Side-chain edits in a nanobody modelled against gamma-glutamylcyclotransferase

A single histidine stood out among the isoleucines, prolines and tyrosines of the site considered here, on gamma-glutamylcyclotransferase from Schizophora flies. The binder was a 123-residue nanobody. All structures and binding outcomes came from computational prediction, and none was measured experimentally.

Target sequence: MQKSNYLISMANKFYYFGFGSNMLASRIHIQNPTAKRIGAGRLENYRLDFHTGSKNWLGAPATIVPTPGAHVYGAIWEIDMCNLKDLDDQESVPDGVYIPISVPVHSLTSDSSITCRAYHLTNQPQTEIHDSGAQNNIPFDRQPSKTYLKVLVKGARESGIPEDYVQWLRGIKHNGKEVPAMEEKLELDQVELSF

Starting nanobody: QVQLVESGGGLVQAGGSLRLSCAASESLFSFYYVGWFRQAPGPEREFVATIVIEEDSTYYRNSVKGRFTISRDNAKNTVYLQMNNMKPEDTAVYYCAALTQQDTSSSVAEIYWGQGTQVTVSS

Co-folded model of the target and the binder:
Amino acid sequence: MQKSNYLISMANKFYYFGFGSNMLASRIHIQNPTAKRIGAGRLENYRLDFHTGSKNWLGAPATIVPTPGAHVYGAIWEIDMCNLKDLDDQESVPDGVYIPISVPVHSLTSDSSITCRAYHLTNQPQTEIHDSGAQNNIPFDRQPSKTYLKVLVKGARESGIPEDYVQWLRGIKHNGKEVPAMEEKLELDQVELSF
Amino acid sequence: QVQLVESGGGLVQAGGSLRLSCAASESLFSFYYVGWFRQAPGPEREFVATIVIEEDSTYYRNSVKGRFTISRDNAKNTVYLQMNNMKPEDTAVYYCAALTQQDTSSSVAEIYWGQGTQVTVSS
Repeated sequence: MQKSNYLISMANKFYYFGFGSNMLASRIHIQNPTAKRIGAGRLENYRLDFHTGSKNWLGAPATIVPTPGAHVYGAIWEIDMCNLKDLDDQESVPDGVYIPISVPVHSLTSDSSITCRAYHLTNQPQTEIHDSGAQNNIPFDRQPSKTYLKVLVKGARESGIPEDYVQWLRGIKHNGKEVPAMEEKLELDQVELSF
Repeated sequence: QVQLVESGGGLVQAGGSLRLSCAASESLFSFYYVGWFRQAPGPEREFVATIVIEEDSTYYRNSVKGRFTISRDNAKNTVYLQMNNMKPEDTAVYYCAALTQQDTSSSVAEIYWGQGTQVTVSS
């Protein structure tokens, strides 16, 4: 049965839940200049995790994995429908890197549920790392780059995500690799990580 | 428990066609997407195609666009992958996967996998 509220919400705009590099406005606007941040959001029963690798970031990018009892914070973006393909292209959907999904996100600004487009990796991690309480135990080939993690931290703060979650992000083990062009472009020199 | 059963795999000559079926143990409308993934010798499964059930939207890996078509039959709770102009690099175990609906924050999304069906393309 088709849900009419999804069709109504897609008239000329849609909502996007970004939990990775697209939490940062200067990053998402490179390819999606019409994106307007609505605020922070919380997605229940998913966990943030990292897997595969990204040549652009020199490390594992973020994903979300269905996980009872866990949660993920991110930014909620309002985007013009004409830029849906641009967002899918940025997420490398045609190359099979991410798969689009629809999720119910609790807006921290409006205190309401917003149905958002989100993306998860095609090749999801098989083991859960962050629930062990040992962020330092992330396998090396699943670690984000230093630059990528800085983007997540800056984007999370910019979006108004709770500080305890931001501190958790700062403590994620990274592989030490930097992407100098992105460090400069996104002004990441003042972002501090715990490692 | 949701069960997904793949069928239709086998040996095909390069340039040939094959149709895979994925029969679900419940209505397709309990799923957000149903899709096909494949694994050749190596560590990673790769995305092939998905269909978003409510939207009837389809997504394809670039390397299969124009050759593969995902479709469904709601009455039979079945999703199909029609594979045309097959190439040796299409050789893999093909898996059906489905992500359940998550309509509310209290519901739990799950992804279910089939057992896989072997597809071999000979030159």

Residues were numbered sequentially along each chain, without an antibody numbering scheme. Each candidate was made from, and compared with, the best design up to that point, called the parent.

S105->D, in the nanobody's CDR3, was predicted to be harmful. Neither the starting design nor this candidate settled into a reliable pose, so no contact could account for the cost of the added negative charge. Serine was retained.

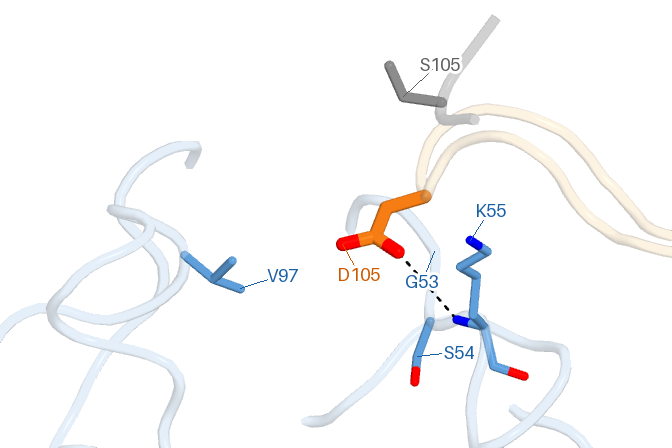
S105->D near target G53, S54, K55 and V97, with the old binder laid onto the new pose, the old side chain gray, the new one orange and target residues blue. These views use one predicted model apiece and draw its polar contacts as dashes; the description keeps to bonds found in a majority of the models.

Y32->E, in CDR1, was expected to enhance affinity greatly. A well-defined pose emerged, in which the glutamate lay against the target's strand residues I101 and S102 and hydrogen-bonded to the S102 backbone. An exposed strand backbone can offer partners to a polar side chain, although shedding the bulky ring may have mattered as much. This candidate became the parent.

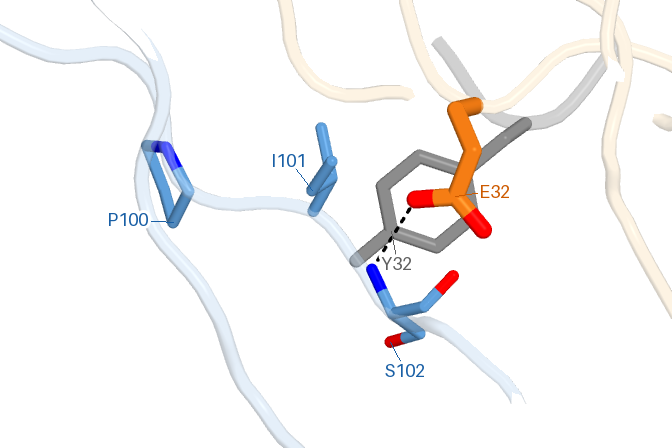
Y32->E beside target P100, I101 and S102.

A109->Y, in CDR3, came out far behind in the prediction. The alanine had rested against target Y46, whereas the tyrosine candidate could not be placed reliably. A methyl group fits where surfaces approach closely, and there was probably too little room for a ring. The edit was dropped.

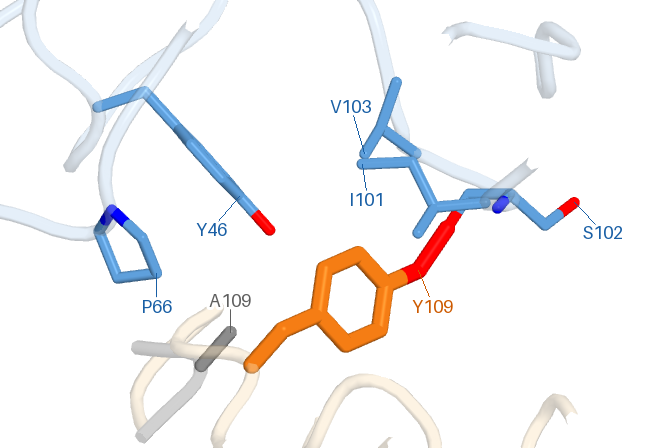
A109->Y with target Y46, P66, I101, S102 and V103.

For L99->I, also in CDR3, the predicted effect was strongly negative. The leucine had only grazed target Y46, P66, I101 and H120, yet the pose became uncertain with its isomer. Isoleucine branches closer to the backbone, which may have disturbed the base of the loop or its fit against these residues. Leucine stayed.

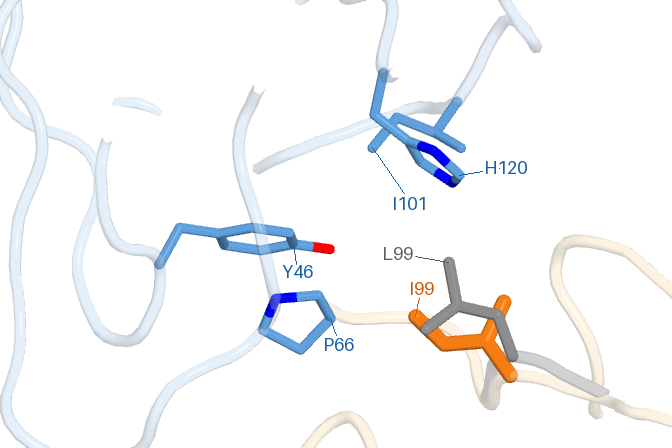
L99->I laid onto the parent's pose, with target Y46, P66, I101 and H120.

Y33->R + Y59->N + S107->D was expected to reduce affinity sharply. In the parent, Y33 of CDR1 had packed against target I99, I101 and H120 and hydrogen-bonded to that histidine. Y59 of CDR2 had covered target V93 and P100, and S107 of CDR3 had a backbone hydrogen bond to target N45. The candidate had no dependable pose and was discarded. Polar replacements plausibly suited the nonpolar patches poorly, but no single edit could be blamed.

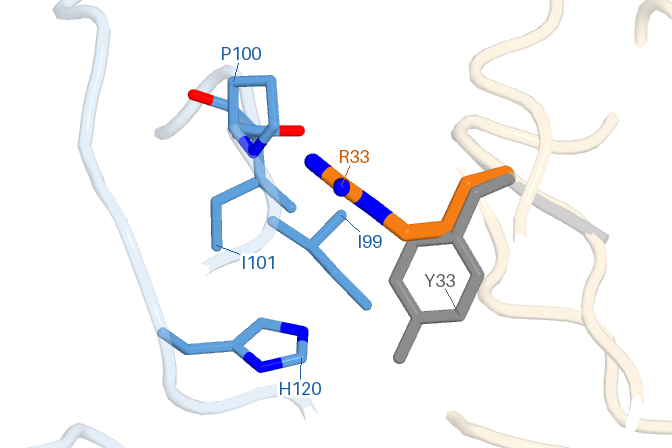
Y33->R laid onto the parent's pose, with target I99, P100, I101 and H120.

Y59->D + D103->Y + S105->T likewise fell far behind in the prediction. Besides the packing of Y59, the parent had a light touch between its D103 and target P104, and its S105 lay against target E44. With all three edits the pose was no longer well defined. A carboxylate would be a poor partner for target V93 and P100, though either CDR3 edit could also have been responsible. None was kept.

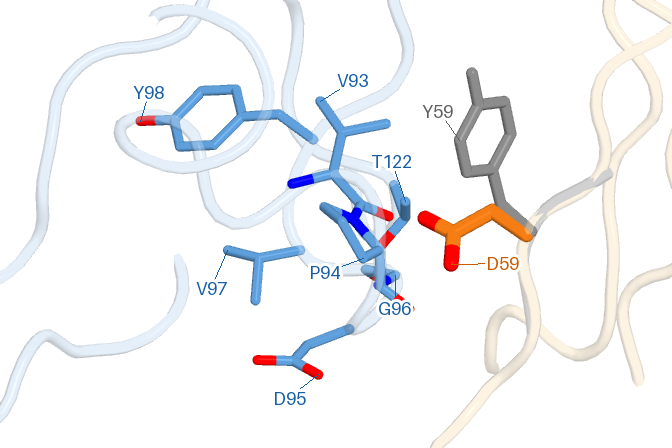
Y59->D laid onto the parent's pose, with target V93, P94, D95, G96, V97, Y98 and T122.

E32->S was predicted to be harmless, though no improvement. The shorter serine only brushed target I101 and S102 and lost the hydrogen bond, while nanobody L99 now packed against I101. The glutamate's charge and bond therefore seemed dispensable, suggesting that the earlier gain owed much to removing tyrosine. The parent kept E32.

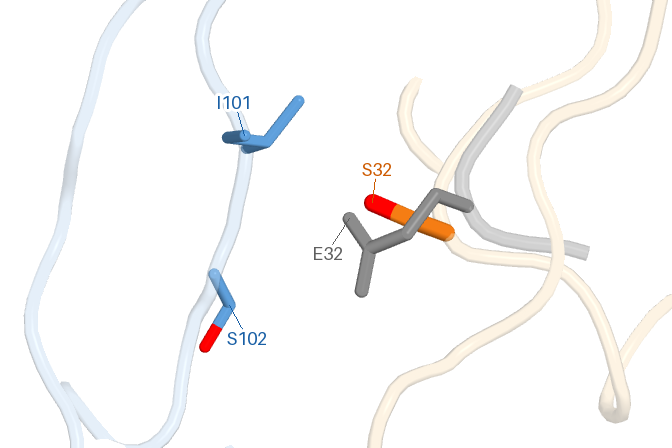
E32->S beside target I101 and S102.

Y33->S was predicted to be very harmful. Without the ring that had spanned target I99, I101 and H120, no reliable pose remained. Serine has a hydroxyl too, but presumably could neither reach the histidine nor cover the isoleucines. Tyrosine was retained.

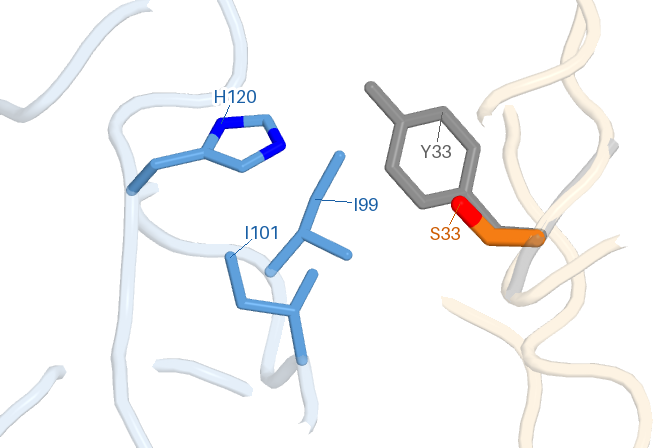
Y33->S laid onto the parent's pose, with target I99, I101 and H120.

D56->G, in CDR2, had a negative predicted effect and was rejected. Neither residue made a lasting contact with the target, so the interface offered no explanation. Glycine may have loosened the loop.

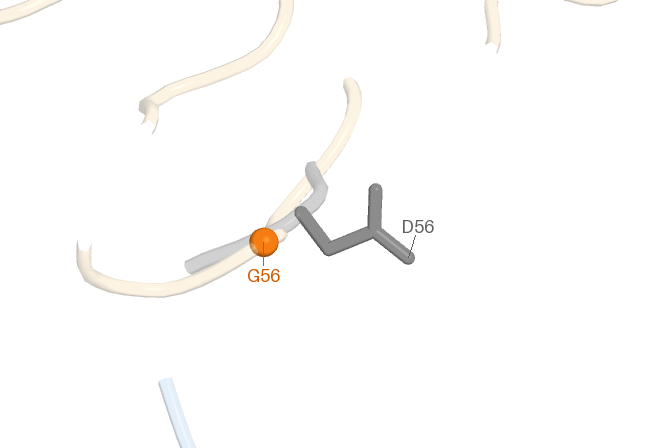
D56->G, with no target residue close enough to be drawn.

Y33->V was expected to reduce affinity severely and was not adopted. The tyrosine's packing and hydrogen bond to target H120 again gave way to an uncertain pose. Valine is nonpolar but short, so hydrophobicity alone appeared insufficient. Together with the serine result, this pointed to a need for the ring's reach, perhaps along with its hydroxyl.

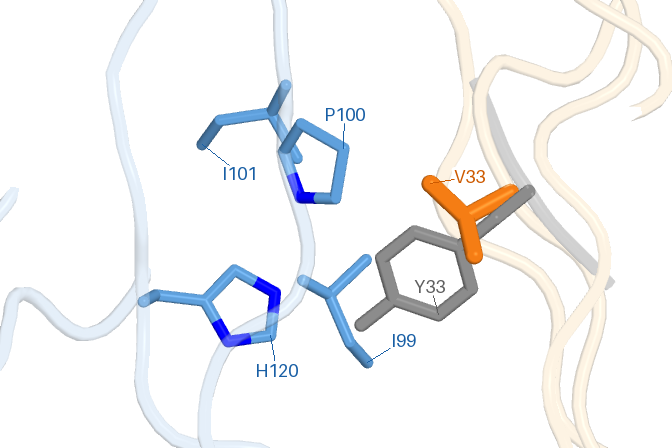
Y33->V laid onto the parent's pose, with target I99, P100, I101 and H120.

I111->F, in CDR3, came out ahead in the prediction and became the parent. Neither side chain touched the target consistently, leaving the gain unexplained by contacts. The aromatic ring might have supported the loop from within the nanobody.

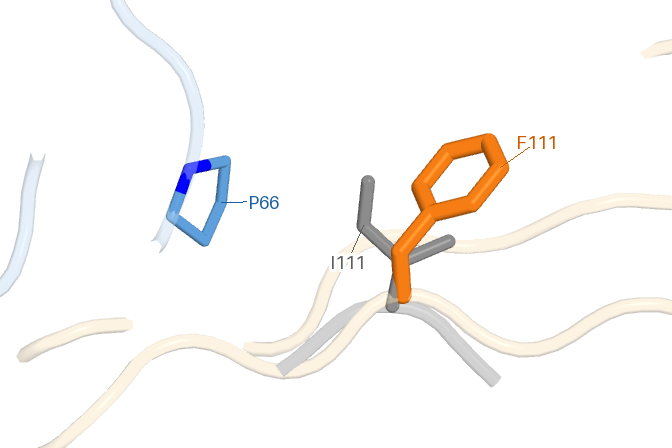
I111->F with target P66.

The predicted effect of S105->W was strongly negative. Tryptophan kept the serine's packing on target E44 and backbone hydrogen bond to N45, and also reached target P104 and H106. Elsewhere, nanobody F37 met target T122 and nanobody Y59 hydrogen-bonded to target R117. The added contacts did not explain the loss, although the large ring may have shifted the binder unfavorably. Serine again stayed.

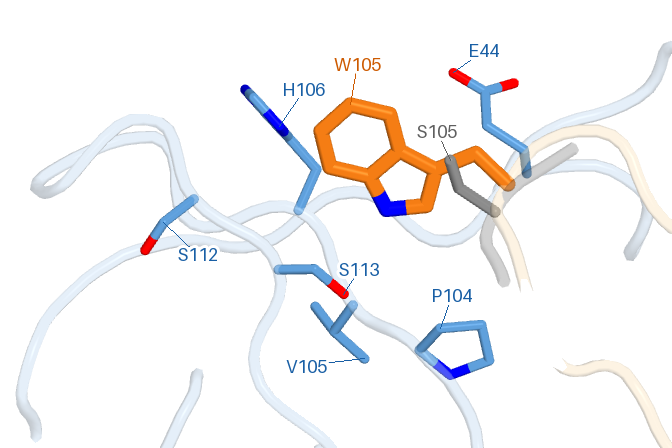
S105->W with target E44, P104, V105, H106, S112 and S113.

T104->F, in CDR3, was expected to reduce affinity. Like threonine, phenylalanine only skimmed target P104, although nanobody A109 gained packing against target Y46. The ring may have been left largely exposed, with little to offset the loss of a polar side chain. It was not carried forward.

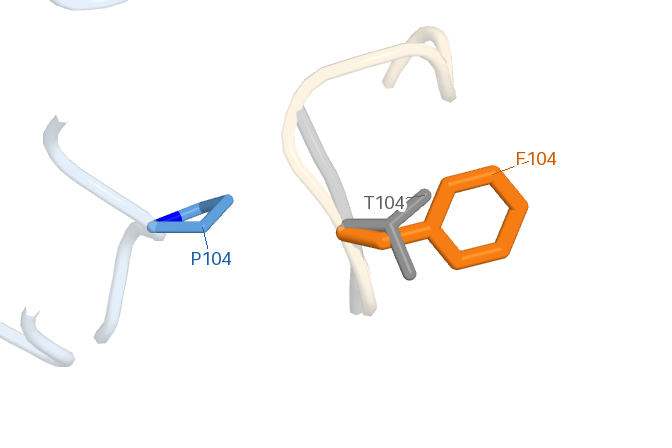
T104->F beside target P104.

D103->T, its neighbor in CDR3, was predicted to be helpful and gave a new parent. Both residues made only marginal contact with target P104, so no new interaction accounted for the gain. Removing a negative charge or altering the loop's preferred shape might have contributed.

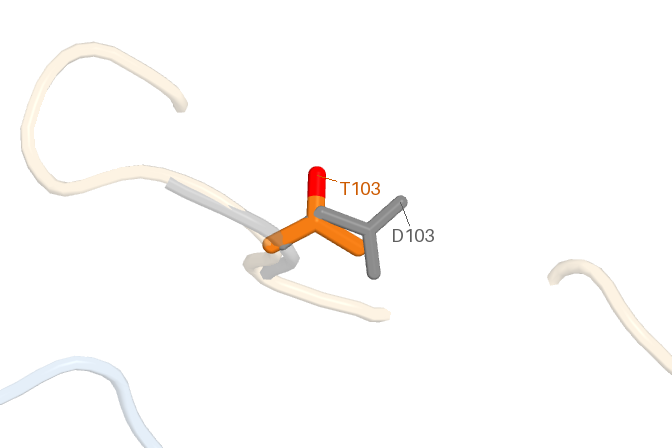
D103->T, with no target residue close enough to be drawn.

F29->S + Y59->V + Q101->R was expected to enhance affinity, and all three edits were kept. Nanobody positions 29 in CDR1 and 101 in CDR3 had no persistent target contact before or after. V59 retained the tyrosine's packing on target V93 but lost P100, and framework F47 gained a backbone hydrogen bond to target N123. A ring was evidently not essential at position 59 in this combination, but the benefit could not be assigned to one edit.

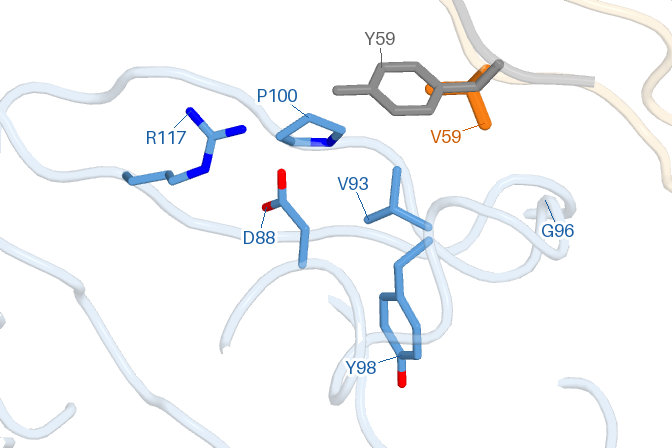
Y59->V with target D88, V93, G96, Y98, P100 and R117.

That candidate was the best overall. It carried F29->S + Y32->E + Y59->V + Q101->R + D103->T + I111->F, had a confidently modelled interface, and came out far ahead of the start in the prediction.

Final nanobody: QVQLVESGGGLVQAGGSLRLSCAASESLSSFEYVGWFRQAPGPEREFVATIVIEEDSTVYRNSVKGRFTISRDNAKNTVYLQMNNMKPEDTAVYYCAALTRQTTSSSVAEFYWGQGTQVTVSS

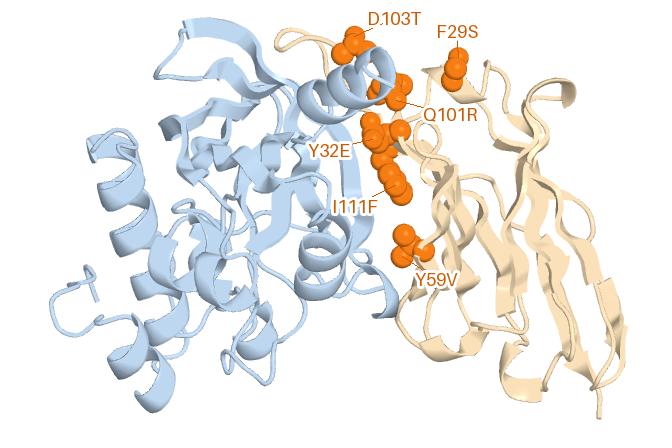
The final complex, with the target pale blue, the nanobody pale orange and the side chains differing from the start as orange spheres.

Overall, the predictions favored a binder that covered the target's I99 to S102 strand and H120. Tyrosine at nanobody position 33 was the clearest requirement, combining nonpolar packing with a hydrogen bond to the histidine. Beside it, position 32 accepted glutamate or serine, both preferable to tyrosine. In CDR2, T50, V52 and V59 lay against target I99, P100 and V93, respectively, and E55 formed a salt bridge with target R117. Framework F47 engaged target T122 and N123, while N62 and K65 hydrogen-bonded to target D95 and the P94 backbone. Of these CDR2 and framework contacts, only position 59 was varied.

In CDR3, the predictions favored leucine at 99, serine at 105 and alanine at 109. Nanobody Q102 hydrogen-bonded to the target's E44 backbone, S105 and S107 made backbone hydrogen bonds to target N45, and V108 and A109 rested on target P68 and P66. F111 and T103 were preferred despite little or no contact. The edits to avoid were aromatic rings at 104, 105 or 109, short side chains at 33, isoleucine at 99, glycine at 56 and, less certainly, aspartate at 105 or polar residues at 59.